The target is a bacterial protein containing an N-acetyltransferase domain. Its site combines a helical surface, where acidic and nonpolar side chains mix, with an adjoining patch of strand and loop. The binder is a nanobody, numbered sequentially along its chain. All structures and changes in binding described here are computational predictions, not experimental observations.

Target sequence: MQIECCTEEHIEICASLLSQVYAEPEYGENWKDTDACSYLKRFYKIEPTGCFVAIKNKEIIGAIFSYSYPWQAETLIYIQELFVSVKYRNMGIAKSLLNSLGNGKTVRAWLVANDNTSASGFYKKMGFKKNSSYKLNSGQINT

Starting nanobody: EVQLVESGGGVVQPGGSLRLSCVASRIKDPLYYMAWYRQTPGNQRDWLATIFLNGKAFYADSVKGRFTVSRDNAKNTVYLQMNSLRPEDTALYYCRDPIEGYWGQGTLVTVSS

At the start, CDR2 of the nanobody lies against target Glu12, Ile13, Ser16, Asp33 and Cys37. CDR1 meets target Ile13, Glu59 and Ile60, while CDR3 reaches from target Glu9 and His10 to Ile55, Lys58 and Ile60. Each design makes substitutions in the working design, the best nanobody so far, which is initially the starting sequence.

The first design is Asp29→Glu/Phe52→Trp. Asp29 in CDR1 has no lasting contact with the target, and Phe52 in CDR2 rests on target Ile13 and Ser16. The pair is predicted to bind far more weakly, and no reliable binding arrangement emerges. The larger indole may fit poorly in this setting, but its effect cannot be separated from that of the longer acid.

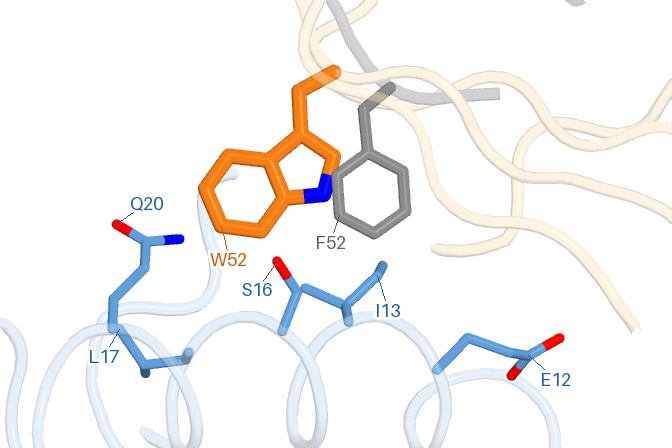
Phe52→Trp near target Ile13 and Ser16, with the old side chain in gray, the new one in orange and target residues in blue. Throughout, dashed lines are the polar contacts of just the one model drawn; a bond that most other predictions lack is treated as absent in the text.

Tyr33→Gln/Phe58→Arg replaces two aromatic residues. Tyr33 in CDR1 lies against target Ile13 and Glu59 and hydrogen-bonds to the Ile60 backbone, while Phe58 in CDR2 covers target Glu12, Asp33 and Cys37. This design is expected to be a much weaker binder. Its placement is uncertain, perhaps because flexible polar chains cannot replace the packing surface of the rings.

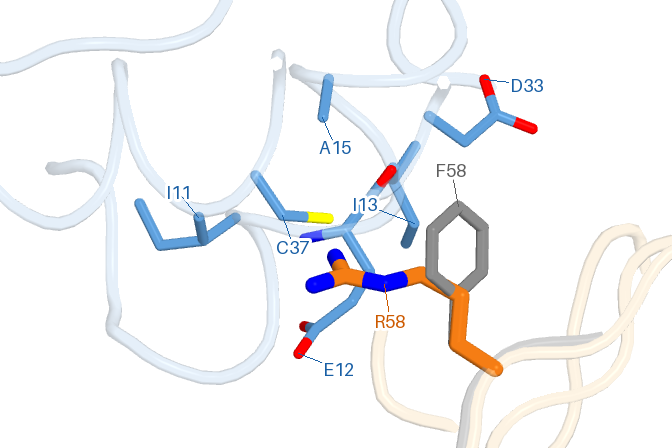
Phe58→Arg, overlaid on the earlier pose, beside target Glu12, Asp33 and Cys37.

Tyr33→Lys/Ile99→Leu changes the same tyrosine along with a CDR3 residue that sits against target Ile55, Lys58 and Ile60. The combination is expected to hurt greatly, and it yields no well-defined complex. Although lysine could in principle pair with target Glu59, that probably does not repay the loss of the ring and its hydroxyl.

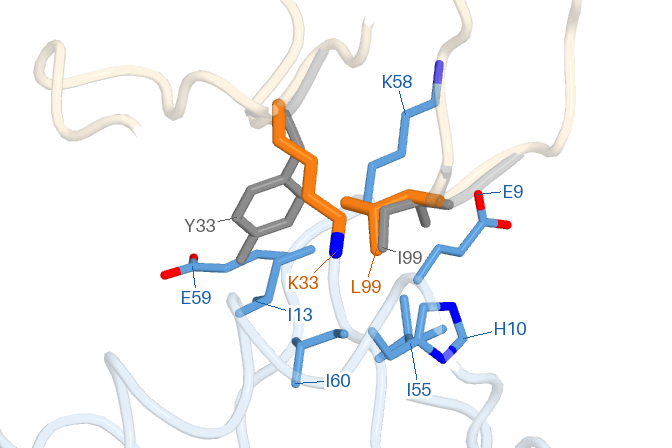
Tyr33→Lys/Ile99→Leu, overlaid on the earlier pose, with target Ile13, Ile55, Glu59 and Ile60.

Tyr33→Phe/Ile99→Val removes the hydroxyl facing the target Ile60 backbone and shortens the side chain beside target Ile55. Predicted binding is far weaker, with no dependable pose. Loss of the backbone hydrogen bond is a plausible cause, though thinner packing by valine could also contribute.

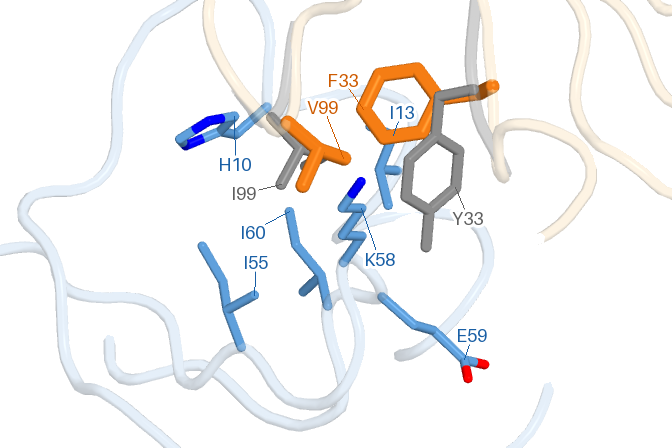
Tyr33→Phe/Ile99→Val, overlaid on the earlier pose, with target Ile13, Ile55 and Ile60.

In Tyr32→Asp/Lys56→Gly, the CDR1 tyrosine initially touches target Glu59, and the CDR2 lysine makes a hydrogen bond to target Ser16 and a salt bridge with target Asp33. The design is predicted to bind much more weakly and cannot be placed with confidence. The new carboxylate may be repelled by Glu59, while glycine gives up a complementary charge and may loosen the loop.

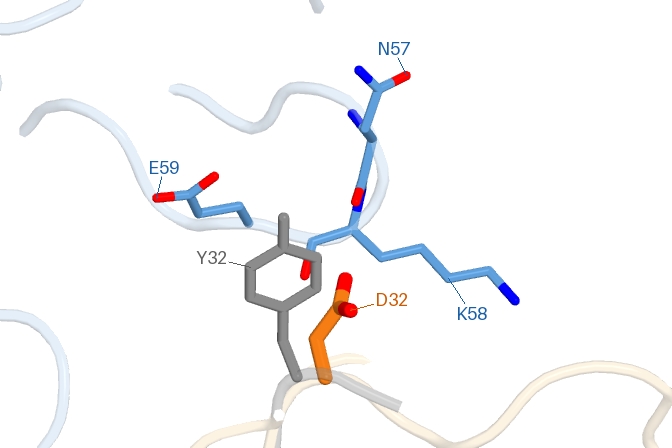
Tyr32→Asp beside target Asn57, Lys58 and Glu59.

Ile99→Leu on its own moves the branch point of the side chain that meets target Ile55, Lys58 and Ile60. This is expected to hurt badly, leaving the binding mode unresolved. The two residues match in size and are similarly nonpolar, so shape or backbone preference seems to matter here.

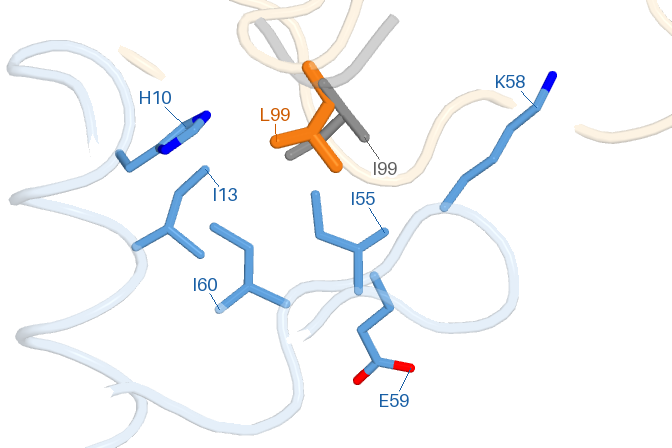
Ile99→Leu among target Ile55, Lys58 and Ile60.

Phe52→Leu/Phe58→Lys exchanges the CDR2 ring on target Ile13 and Ser16 and the one on target Glu12, Asp33 and Cys37. A much weaker binder is expected. No trustworthy contacts are available, but a positive charge near the target's acids apparently does not make up for the altered packing.

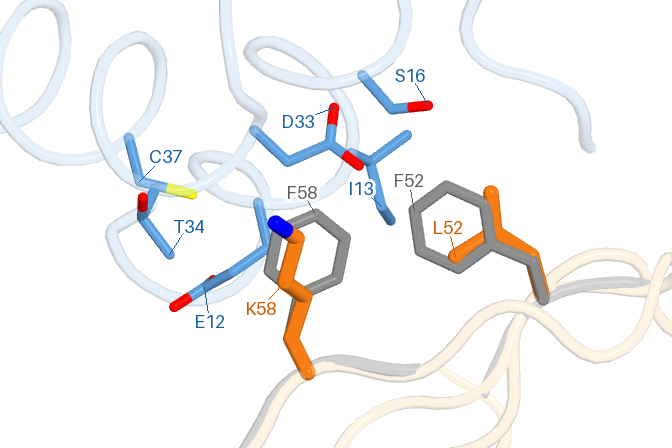
Phe52→Leu/Phe58→Lys, overlaid on the earlier pose, with target Glu12, Ile13, Ser16 and Asp33.

Phe58→Leu/Ile99→Leu alters both sides of the interface, where Phe58 meets target Glu12, Asp33 and Cys37 and Ile99 meets target Ile55, Lys58 and Ile60. It is predicted to bind more tightly and becomes the working design. Leu58 touches target Glu12, Ser16 and Asp33, and Leu99 retains Lys58 and Ile60. Other binder residues adjust: Tyr32, Arg96 and Pro98 gain packing against target Lys58, Glu9 and Ile13, respectively, while Phe52 leaves target Ile13 and Glu100 leaves target Lys58. Since Leu99 alone is unfavorable, Leu58 evidently changes its context, perhaps by letting the nanobody settle differently against the helices. Leu58 is not tested alone.

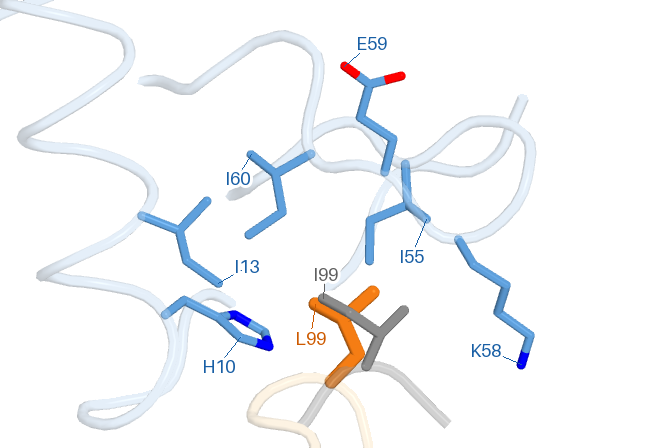
Ile99→Leu, from the paired substitution, with target Ile55, Lys58 and Ile60.

Tyr32→Phe/Phe52→Trp builds on the two leucines. Here Tyr32 contacts target Lys58 and Glu59, and Phe52 only grazes target Ser16. The result is expected to be a stronger binder, and both substitutions are carried forward. Phe32 keeps the Glu59 contact, and Trp52 rests on Ser16, which binder Leu58 no longer touches. The indole may fill space that phenylalanine leaves open. Its poor showing alongside Glu29 could reflect either that partner or the earlier background, and the present gain cannot be assigned to one ring.

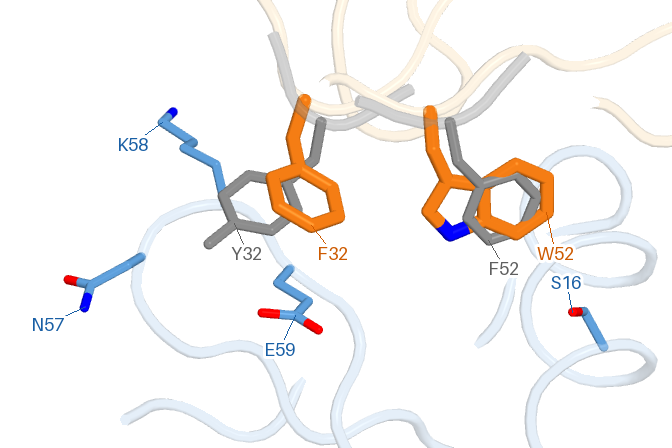
Tyr32→Phe/Phe52→Trp with target Ser16, Lys58 and Glu59.

Arg96→Lys/Pro98→Asn changes CDR3, where Arg96 lies against target Glu9 and forms a salt bridge with it, and Pro98 contacts target Glu9 and Ile13. The design is predicted to bind more weakly and is set aside. The nanobody adopts a different pose, with Lys96 on target Asn90 and Asn98 on target Ser118. Losing proline's rigidity and nonpolar surface may undermine the original fit, although this pair does not isolate that effect.

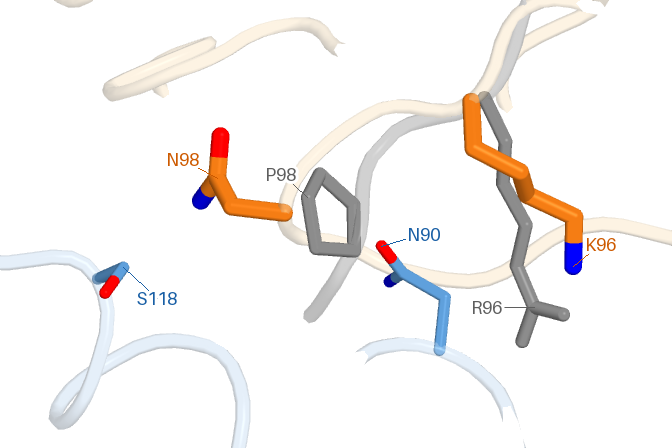
Arg96→Lys/Pro98→Asn, with the old binder overlaid on the new pose, near target Asn90 and Ser118.

Pro98→Arg/Leu99→Arg replaces the proline on target Glu9 and Ile13 and the leucine on target Lys58 and Ile60. These substitutions are expected to hurt severely, and no convincing complex forms in the model. Two long cations are probably ill suited to the target's isoleucines, and Arg99 may also be repelled by target Lys58.

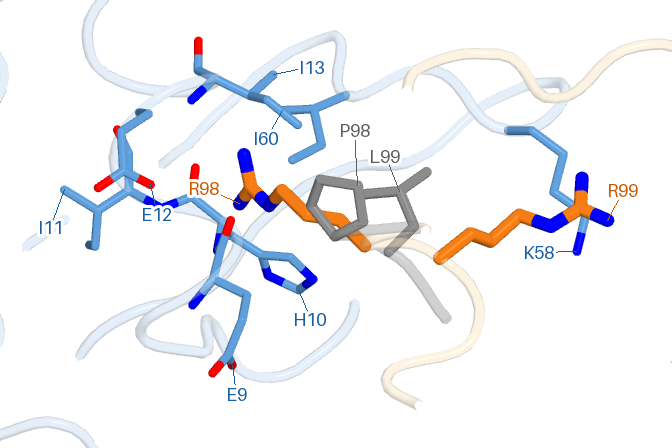
Pro98→Arg/Leu99→Arg, overlaid on the earlier pose, with target Glu9, Ile13, Lys58 and Ile60.

Leu58→Arg/Leu99→Ile changes the leucine now resting on target Asp33 and restores the original residue beside target Lys58 and Ile60. Binding is predicted to be far weaker. Yet Arg58 forms salt bridges with target Glu12 and Asp33, Ile99 regains target Ile55, binder Trp52 reaches target Ile13, and binder Tyr37 hydrogen-bonds to target Glu9. Against this, binder Asp61 loses its packing and hydrogen bond with target Thr34, and Pro98 leaves target Glu9. The contacts do not readily explain so large a decline. One possibility is that the salt bridges fail to repay the cost of stripping water from the charges.

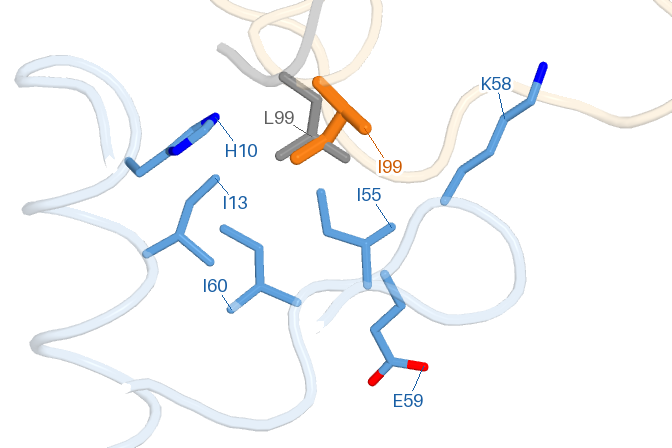
Leu99→Ile with target Ile55, Lys58 and Ile60.

Trp52→His/Leu99→Tyr shrinks the ring on target Ser16 and enlarges the side chain on target Lys58 and Ile60. This is expected to be a much weaker binder, with no settled orientation. Tyrosine may crowd a space suited to leucine, histidine may cover too little of the helix, or both.

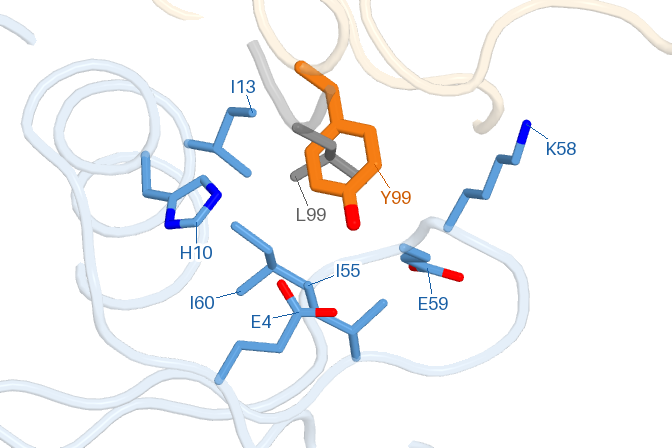
Leu99→Tyr near target His10, Ile55, Lys58 and Ile60.

Tyr33→Met changes only the residue that spans target Ile13 and Glu59 and bonds to the Ile60 backbone. It is predicted to bind far more weakly, and its position on the target is undetermined. Methionine offers neither a flat ring nor a hydroxyl, which suggests that nonpolar bulk alone is insufficient here.

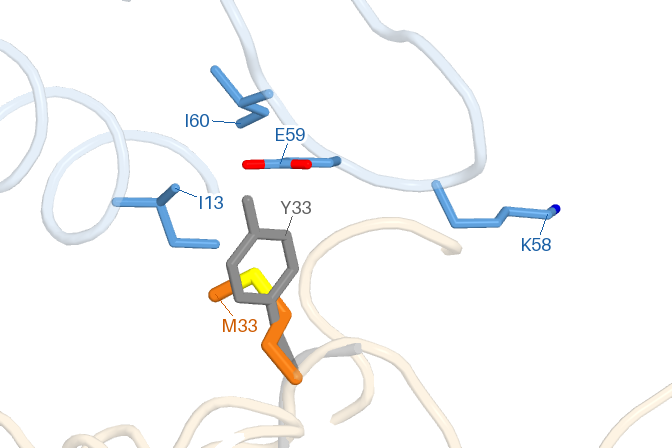
Tyr33→Met, overlaid on the earlier pose, with target Ile13, Glu59 and Ile60.

Arg96→Lys, this time with Pro98 retained, replaces the residue that packs and pairs with target Glu9. The substitution is expected to help and joins the working design. Lys96 still lies against Glu9 but makes no salt bridge, and binder Asp61 loses its hydrogen bond to target Thr34, so the contacts do not account for the gain. The result does suggest that Asn98, alone or in combination, caused the earlier pair's decline.

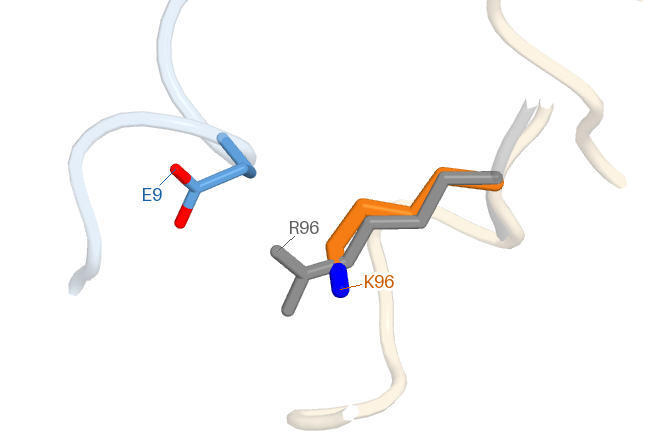
Arg96→Lys beside target Glu9.

The best design overall is Tyr32→Phe/Phe52→Trp/Phe58→Leu/Arg96→Lys/Ile99→Leu. It is predicted to bind far more tightly than the starting nanobody, and its interface is modelled with confidence.

Final nanobody: EVQLVESGGGVVQPGGSLRLSCVASRIKDPLFYMAWYRQTPGNQRDWLATIWLNGKALYADSVKGRFTVSRDNAKNTVYLQMNSLRPEDTALYYCKDPLEGYWGQGTLVTVSS

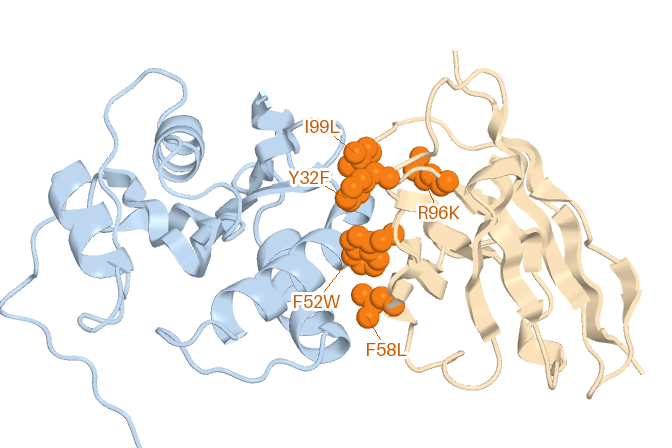
The whole final complex, with the target in pale blue, the binder in pale orange and side chains that differ from the start as orange spheres.

The predictions favor a binder that meets this site mainly through closely fitted aromatic and aliphatic side chains. Tyr33 appears central, with its ring on target Ile13 and Glu59 and a hydrogen bond to the Ile60 backbone, and every design that replaces it fares much worse. Beside it, the favored arrangement has Phe32 on target Glu59, a compact Pro98 on target Glu9 and Ile13, and Leu99 on target Lys58 and Ile60. That leucine is favored only together with Leu58, which covers target Asp33.

Along the helices, the preferred binder places a large aromatic, Trp52, and a hydrogen-bond donor, Lys56, at target Ser16, although neither is tested alone, and it has lysine rather than arginine at position 96. Framework Tyr37 and Trp103 add packing on target Glu9, Trp47 on target Glu12, and Asp61 on target Thr34. The predictions disfavor designs with positive charge at binder position 58, an acid at 32 combined with loss of Lys56, polar replacements for Pro98, or a bulky or charged residue at 99, though all of this evidence comes from paired substitutions. Despite the site's many acids, added salt bridges are a poor guide to predicted affinity.